# Tuning an antibody Fv against a DUF995 domain-containing protein

The starting design is an antibody Fv that sits across several strands and neighbouring loops of a DUF995 domain-containing protein from Roseobacteraceae. All structures and binding effects here are predictions, and nothing has been measured.

Target: MQILNTVKWAAVAALMAGPILAQDQVWPDRDSDTLLSQSDLQDRLTGRTLVFFDGGTSAYKRDGTYQWTYAGGGDWHGMWRTMEGSVVCVDFITEVTRCDRIVESSDRLVVLTADGQRFPVKTTE

Starting design: VH: EVQLVESGGGLVQPGKSLKLSCEASGFTFILYDMHWVRQAPGRGLESVAYISMFGDLIKYADAVKGRFTVSRDNAKNLLFLQMNILKSEDTAMYYCARGIWSNAYWGQGTMVTVSS VL: DIQMTQSPSSLPASLGDRVTINCQASQDIGIAVNWYQQKPGKAPKLLIYYADILQDGVPSRFSGSGSGRDSSFTISSLESEDIGSYYCQQSLELLFTFGPGTKLEIK

Modelled complex:
Amino acid sequence: MQILNTVKWAAVAALMAGPILAQDQVWPDRDSDTLLSQSDLQDRLTGRTLVFFDGGTSAYKRDGTYQWTYAGGGDWHGMWRTMEGSVVCVDFITEVTRCDRIVESSDRLVVLTADGQRFPVKTTE
Amino acid sequence: EVQLVESGGGLVQPGKSLKLSCEASGFTFILYDMHWVRQAPGRGLESVAYISMFGDLIKYADAVKGRFTVSRDNAKNLLFLQMNILKSEDTAMYYCARGIWSNAYWGQGTMVTVSS
Amino acid sequence: DIQMTQSPSSLPASLGDRVTINCQASQDIGIAVNWYQQKPGKAPKLLIYYADILQDGVPSRFSGSGSGRDSSFTISSLESEDIGSYYCQQSLELLFTFGPGTKLEIK
Repeated sequence: MQILNTVKWAAVAALMAGPILAQDQVWPDRDSDTLLSQSDLQDRLTGRTLVFFDGGTSAYKRDGTYQWTYAGGGDWHGMWRTMEGSVVCVDFITEVTRCDRIVESSDRLVVLTADGQRFPVKTTE
Repeated sequence: EVQLVESGGGLVQPGKSLKLSCEASGFTFILYDMHWVRQAPGRGLESVAYISMFGDLIKYADAVKGRFTVSRDNAKNLLFLQMNILKSEDTAMYYCARGIWSNAYWGQGTMVTVSS
Repeated sequence: DIQMTQSPSSLPASLGDRVTINCQASQDIGIAVNWYQQKPGKAPKLLIYYADILQDGVPSRFSGSGSGRDSSFTISSLESEDIGSYYCQQSLELLFTFGPGTKLEIK
């Protein structure tokens, strides 16, 4: 048994599992926000495209891929996954990860960003 | 905490060039659109340049098209503004700003004076 | 390119007044309008984004509204620290555009 390989996996997991940014984030929640369970968030996003007021879009595809598209063109690709706390994360092909909290407020989805902003979704398609 | 620090301003003669830098810290730089905004003394705010997260979308104000180039180095957390063929009307405080749908965070600015 | 206009250009007001600043875009921008305060010698500070959302840490006496081409910014009860210049900004396009500004002075 290679003890080095076992310690390497456990040590990497422990070191790489330092503060989980999405779970440690102070989100800009309001009392009127409804958090979604992980399964409810999954159901609300799967196969859907969130359209923002500038015309930018977030597409959460059934195959687990994600696409952000700017209104003027240009797009980014990644893989999406839901987490507890109404959080969705995207692992972009550039190996950077972005997490947002998505809540329901006044019959509208609202994206809460890690830097403390709230972006209402115009429509969901 | 989010910090944006501009540098590279100074006094320069008309027709010359200057390169501004903005160093970002306290956030994952590549996840954010970046902006250059300027303000001439006693005047209002003017957006100068926009660059998307990966640098694949770039926009300029008409007044600077063909003379200014915005770029970013995501590995080093740096935003740049190369200013060529400077004119007296380019005299301004130059700010870098962060945001996708607003400018929520700003640097302190770096002053550029274009004078004979 | 979307132009933004702003009125009034100068606004003298008394402490405790309700003040309103108006902004108009050259085309429909929906709710993609932001408001900034700039105090002398300082960088601008975001107050309101997406027409009516307060930036974190901004007092509730500040509010905004608007849709389409017209938007407004209101201070419900003017305080002495509110002296400064106020700018609207469209953020519908990738290159943002500011209004010309309103200088708020307390009398």

Residues are numbered sequentially along each chain, not by an antibody scheme. Heavy-chain CDR-H1 and CDR-H2 cover the target's Tyr70, Trp76, Val96 and Arg98. In CDR-H3, heavy-chain Trp101 lies against target Phe52, Trp68 and Phe119 and hydrogen-bonds to Asp54. The light chain meets target Phe53 and the stretch from Gln117 to Pro120.

Each variant is compared with its parent, the best design up to that point.

## 1. Light-chain Y50W

With light-chain Y50W, predicted binding is improved. Tyr50, in CDR-L2, already touches target Phe53, Phe119 and Pro120, and tryptophan keeps these while reaching Phe52. The larger ring probably covers this aromatic patch more fully. Heavy-chain Leu31 and Ile100 also pick up target Thr97 and Trp68, respectively. This variant becomes the parent.

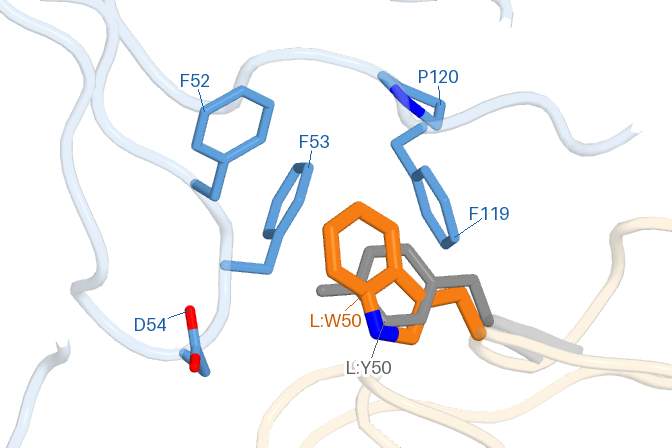
Light-chain Y50W beside target Phe52, Phe53, Phe119 and Pro120, with the old side chain gray, the new one orange and target residues blue. Only one of the repeated predictions is pictured each time, with dashes for its possible hydrogen bonds; the discussion ignores those that don't recur across predictions.

## 2. Heavy-chain L31Y

Heavy-chain L31Y ranks far lower. The parent's leucine, in CDR-H1, rests against target Val96, Thr97 and Arg98. With tyrosine the complex cannot be placed reliably, so a poor fit for the long, rigid ring is only a guess.

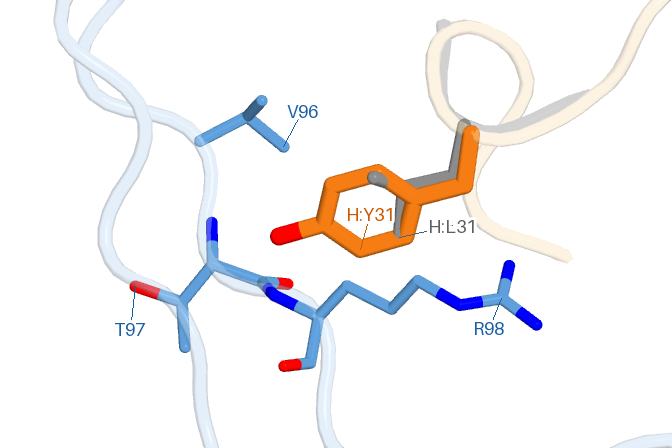
Heavy-chain L31Y laid onto the parent's pose, near target Val96, Thr97 and Arg98.

## 3. Heavy-chain D56S and light-chain W50Y

Combining heavy-chain D56S with light-chain W50Y reduces predicted binding. In CDR-H2, serine loses the contact that Asp56 makes with target Trp76, while the restored light-chain tyrosine gives up target Phe52. Variant 1 suggests that the reversion contributes, but the serine's own effect is unknown.

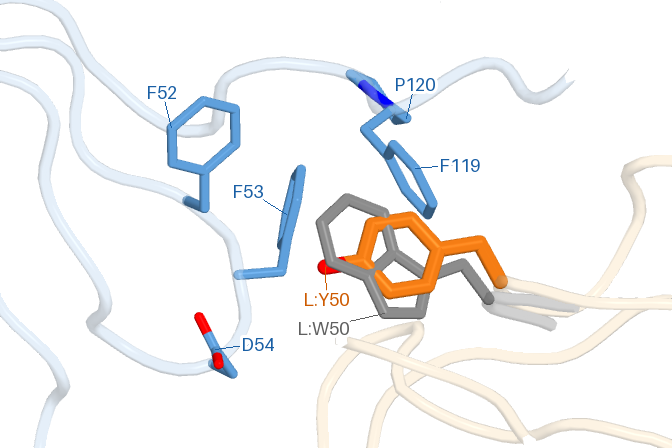
Light-chain W50Y among target Phe52, Phe53, Phe119 and Pro120.

## 4. Heavy-chain S52D

Computed binding goes down sharply with heavy-chain S52D. Ser52, in CDR-H2, sits against target Tyr70, and the aspartate variant has no dependable binding orientation. A charge may be costly to bury beside that ring, especially with heavy-chain Asp33 already there.

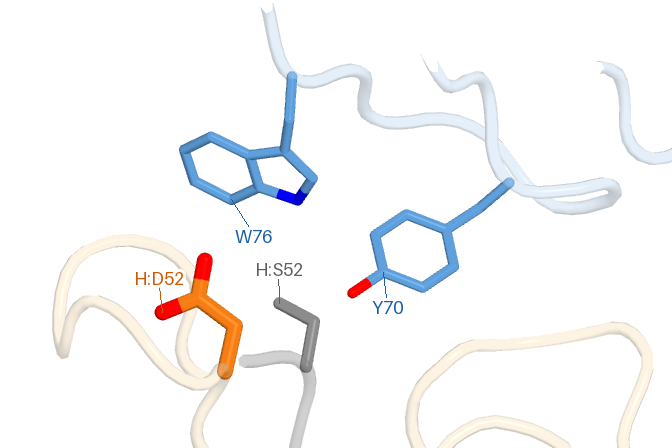
Heavy-chain S52D near target Tyr70 and Trp76.

## 5. Heavy-chain T28E

Heavy-chain T28E leaves predicted binding essentially unchanged. Thr28, in CDR-H1, only grazes target Val96, and glutamate finds no lasting partner. That marginal contact appears dispensable, and the parent keeps its threonine.

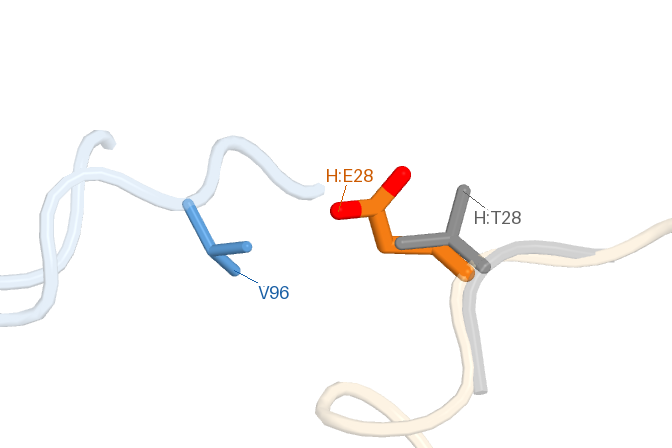
Heavy-chain T28E beside target Val96.

## 6. Heavy-chain F54Y

The modelled interface deteriorates greatly with heavy-chain F54Y. Either ring at this CDR-H2 position touches target Trp76 and Thr94, but other contacts disappear: heavy-chain Leu31 with target Thr97, Asp56 with Trp76, and Ile100 with Trp68. Accommodating the added hydroxyl may shift the heavy chain.

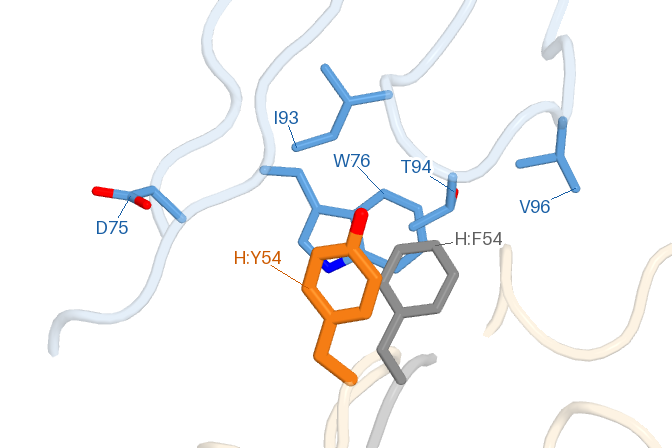
Heavy-chain F54Y near target Trp76 and Thr94.

## 7. Light-chain I53T

Light-chain I53T ranks lower. Ile53, in CDR-L2, lies along target Arg118 and Pro120, whereas threonine merely brushes target Arg30. The proline ring and the carbon stem of Arg118 offer nonpolar surface, which the smaller, more polar threonine probably covers poorly.

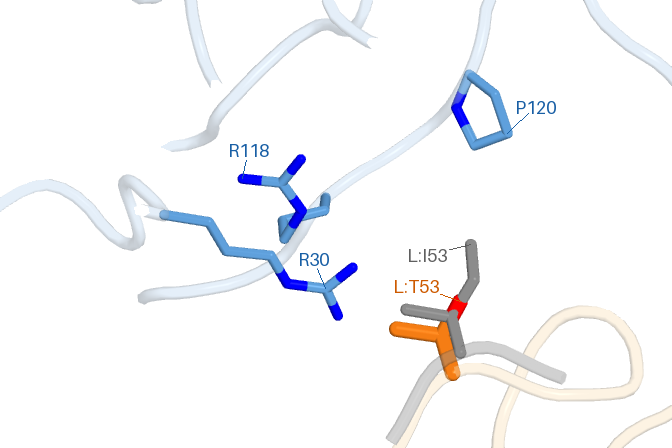
Light-chain I53T with target Arg30, Arg118 and Pro120.

## 8. Light-chain A32L

Computed binding goes up with light-chain A32L. Ala32, in CDR-L1, makes no consistent contact, but leucine reaches the target loop at Phe53 and Asp54. It likely fills spare room beside the phenylalanine ring. Although heavy-chain Leu31 loses target Thr97, this variant is the new parent.

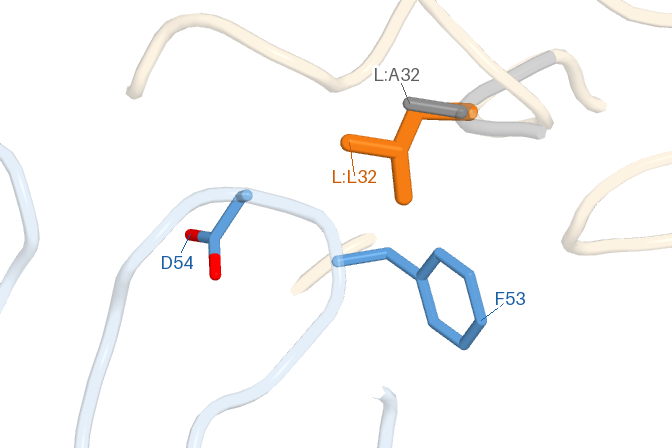
Light-chain A32L next to target Phe53 and Asp54.

## 9. Heavy-chain S52T

After heavy-chain S52T, predicted binding is about the same. Threonine touches target Tyr70 just as serine does. Taken with the aspartate result, this suggests that a small, neutral side chain suits the spot. Serine stays in the parent.

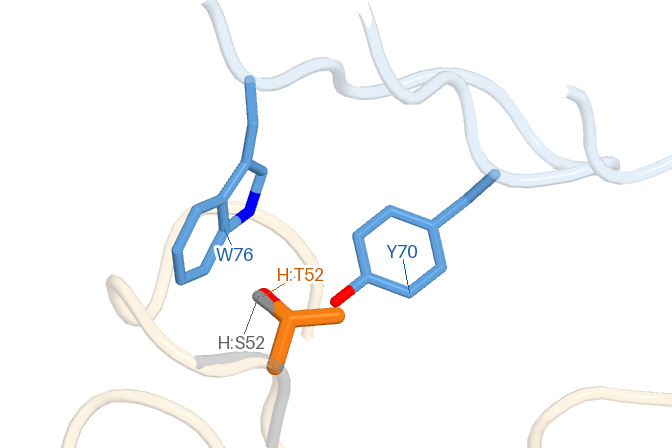
Heavy-chain S52T near target Tyr70 and Trp76.

## 10. Heavy-chain L31N

Heavy-chain L31N strongly reduces predicted binding. In the current parent, leucine contacts target Phe92, Val96 and Arg98. Asparagine instead hydrogen-bonds to the backbone of target Thr97, and its own backbone bonds to Arg98. These bonds apparently cannot replace the nonpolar packing. Since tyrosine also fares badly, both shape and hydrophobicity seem to matter.

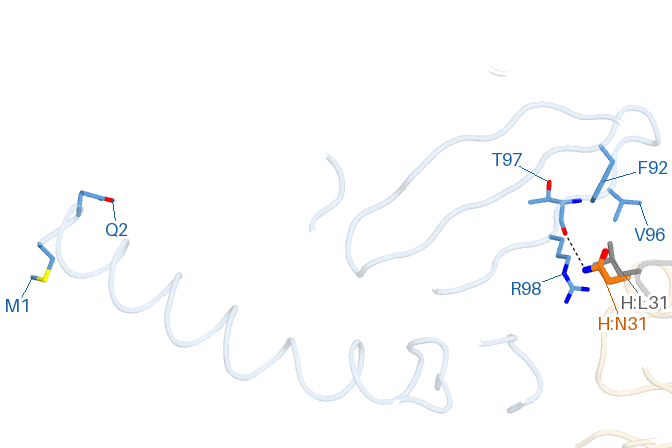
Heavy-chain L31N near target Phe92, Val96, Thr97 and Arg98.

## 11. Heavy-chain Y105I

Heavy-chain Y105I ranks about level with the parent. Tyr105, at the end of CDR-H3, makes only glancing contact with target Asp115, and isoleucine makes none that persists. The ring seems to add little, and the change is not carried forward.

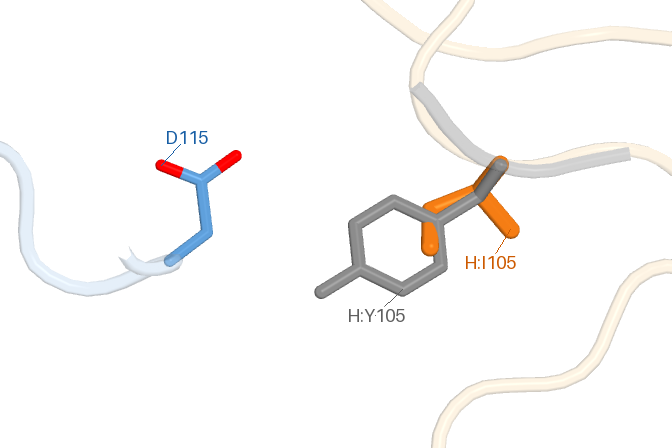
Heavy-chain Y105I near target Asp115.

## 12. Heavy-chain D33S

With heavy-chain D33S, computed binding goes down steeply. Asp33, in CDR-H1, touches and hydrogen-bonds to target Tyr70. Serine does neither, and heavy-chain Ile100 also loses target Trp68. A carboxylate is a good acceptor for a tyrosine hydroxyl, and serine is probably too short to substitute.

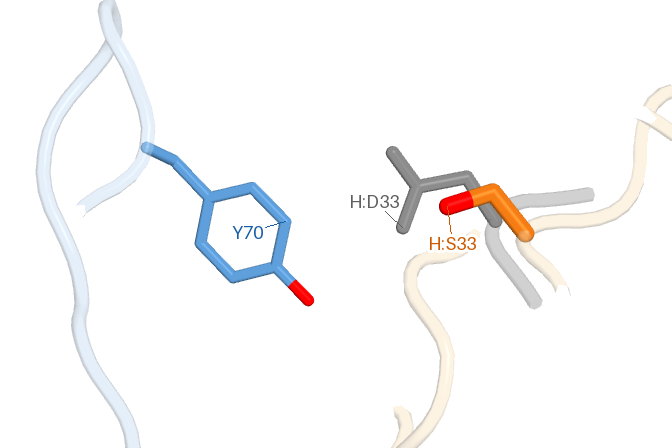
Heavy-chain D33S beside target Tyr70.

## 13. Heavy-chain T28A

Predicted binding is reduced by heavy-chain T28A. Alanine drops the faint contact with target Val96, but so does glutamate, which is tolerated in an earlier parent. The contacts do not explain the difference.

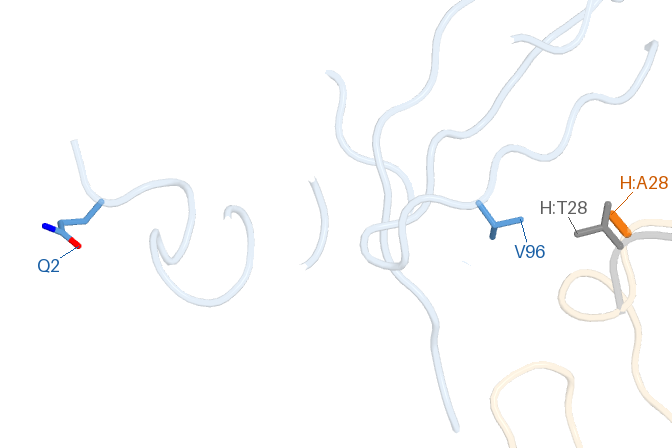
Heavy-chain T28A near target Gln2 and Val96.

## 14. Heavy-chain W101R and light-chain G30D

When heavy-chain W101R is paired with light-chain G30D, the modelled interface improves. Arg101 keeps tryptophan's contacts with target Phe52 and Phe119, gives up Trp68, and replaces the hydrogen bond to Asp54 with a salt bridge. In CDR-L1, where Gly30 has no steady partner, aspartate forms a salt bridge with target Lys122.

Elsewhere, light-chain Trp50 gains target Asp54 as light-chain Leu92 loses it, and light-chain Leu94 reaches target Tyr70. Heavy-chain Asp33 keeps only its hydrogen bond to Tyr70, and heavy-chain Ile100 leaves target Trp68. Matching charges plausibly explains the gain, though neither change can be credited alone. Both enter the parent.

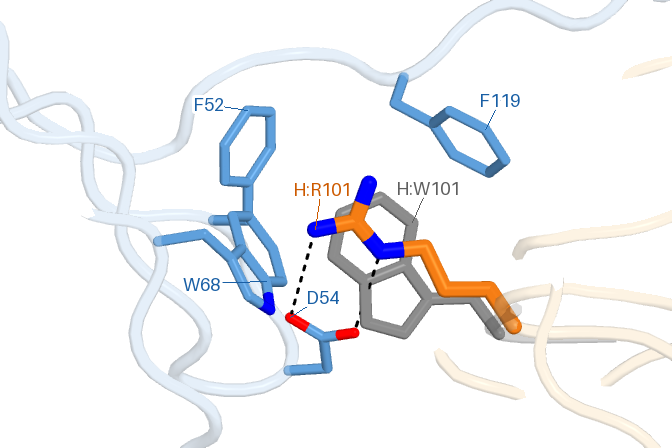
Heavy-chain W101R among target Phe52, Asp54, Trp68 and Phe119.

## 15. Light-chain L32K and Y49N

Light-chain L32K together with Y49N ranks much lower. In the parent, Leu32 meets target Phe53 and Asp54, while the framework residue Tyr49 touches target Gln117 and Phe119 and hydrogen-bonds to the Arg118 backbone. The variant's placement is too uncertain to assign contacts. Losing nonpolar surface at either position could be responsible.

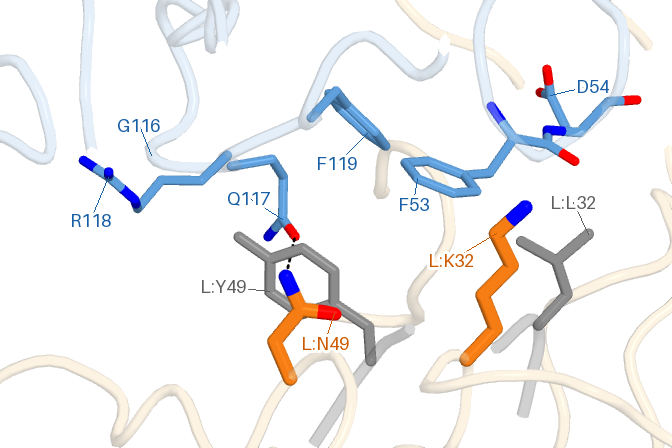
Light-chain Y49N and L32K near target Phe53, Asp54, Gln117, Arg118 and Phe119.

## 16. Heavy-chain R101L

Heavy-chain R101L greatly reduces predicted binding. Leucine touches target Asp54 and Phe119 but loses Phe52 and the salt bridge. Light-chain Trp50 also loses target Asp54 and heavy-chain Leu57 loses Gly74, though heavy-chain Arg98 adds contact with Asp115. Tryptophan and arginine can both reach Phe52 and donate a hydrogen bond to Asp54, which may be what leucine lacks.

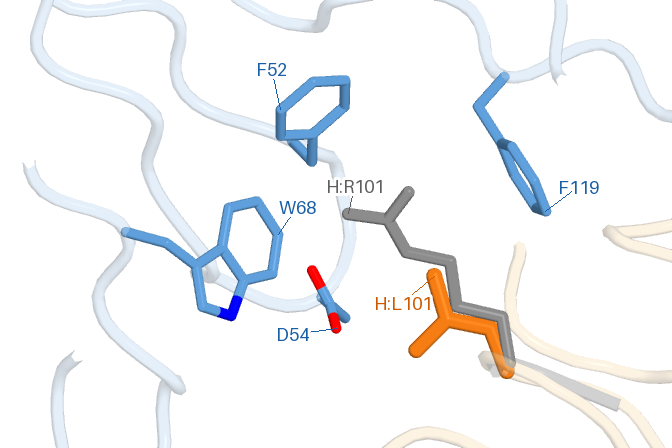
Heavy-chain R101L among target Phe52, Asp54, Trp68 and Phe119.

## 17. Light-chain I31Q

The modelled interface deteriorates with light-chain I31Q. Ile31, in CDR-L1, rests on target Phe53, and glutamine does not hold that contact. The salt bridge from light-chain Asp30 to target Lys122 also goes, and heavy-chain Leu57 leaves target Gly73 and Gly74, while heavy-chain Asp33 regains packing with Tyr70. Isoleucine may both cover Phe53 and position its acidic neighbour.

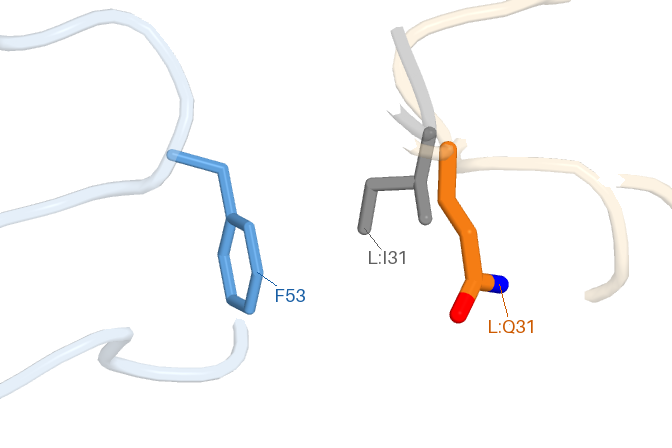
Light-chain I31Q beside target Phe53.

## The best design and what the target wants

The best design is variant 14, carrying light-chain G30D, A32L and Y50W and heavy-chain W101R. It ranks far higher than the start, and its interface is predicted with confidence.

Final design: VH: EVQLVESGGGLVQPGKSLKLSCEASGFTFILYDMHWVRQAPGRGLESVAYISMFGDLIKYADAVKGRFTVSRDNAKNLLFLQMNILKSEDTAMYYCARGIRSNAYWGQGTMVTVSS VL: DIQMTQSPSSLPASLGDRVTINCQASQDIDILVNWYQQKPGKAPKLLIYWADILQDGVPSRFSGSGSGRDSSFTISSLESEDIGSYYCQQSLELLFTFGPGTKLEIK

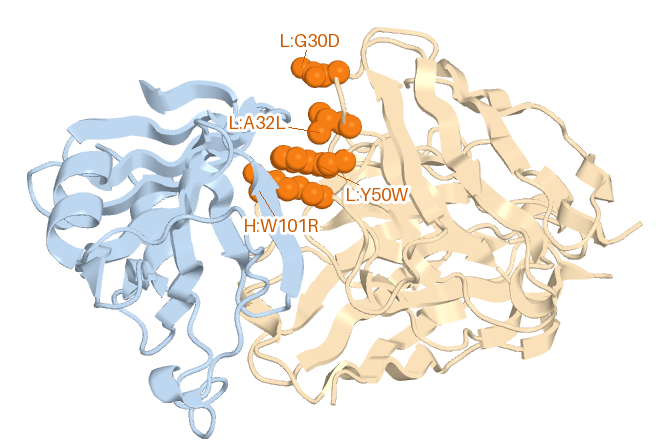
The whole final complex, with the target pale blue, the binder pale orange and side chains that differ from the start as orange spheres.

The predictions favor generous nonpolar coverage of target Phe52, Phe53, Phe119 and Pro120. On the light chain, that means tryptophan at 50, leucine at 32 and isoleucine at 31 and 53. Light-chain Tyr49 is worth keeping, although it is only changed as part of a pair.

They also favor complementary polar groups around that patch. Heavy-chain position 101 suits a large hydrogen-bond donor facing target Asp54, and arginine there does best alongside light-chain Asp30 facing target Lys122. Heavy-chain Asp33 should keep its hydrogen bond to target Tyr70. The salt bridge from heavy-chain Arg98 to target Asp115, and the hydrogen bonds from heavy-chain Ser102 and light-chain Gln55 to target Gln117, persist but are untested.

Elsewhere on the heavy chain, the preferred residues are leucine at 31 against target Val96 and Arg98, phenylalanine at 54 against Trp76, and serine or threonine at 52 against Tyr70. Position 105 tolerates isoleucine, and 28 accepts glutamate but fares worse with alanine. The predictions argue against a negative charge at heavy-chain 52, tyrosine at heavy-chain 31 or 54, and trading established nonpolar contacts for polar side chains, even when new hydrogen bonds form.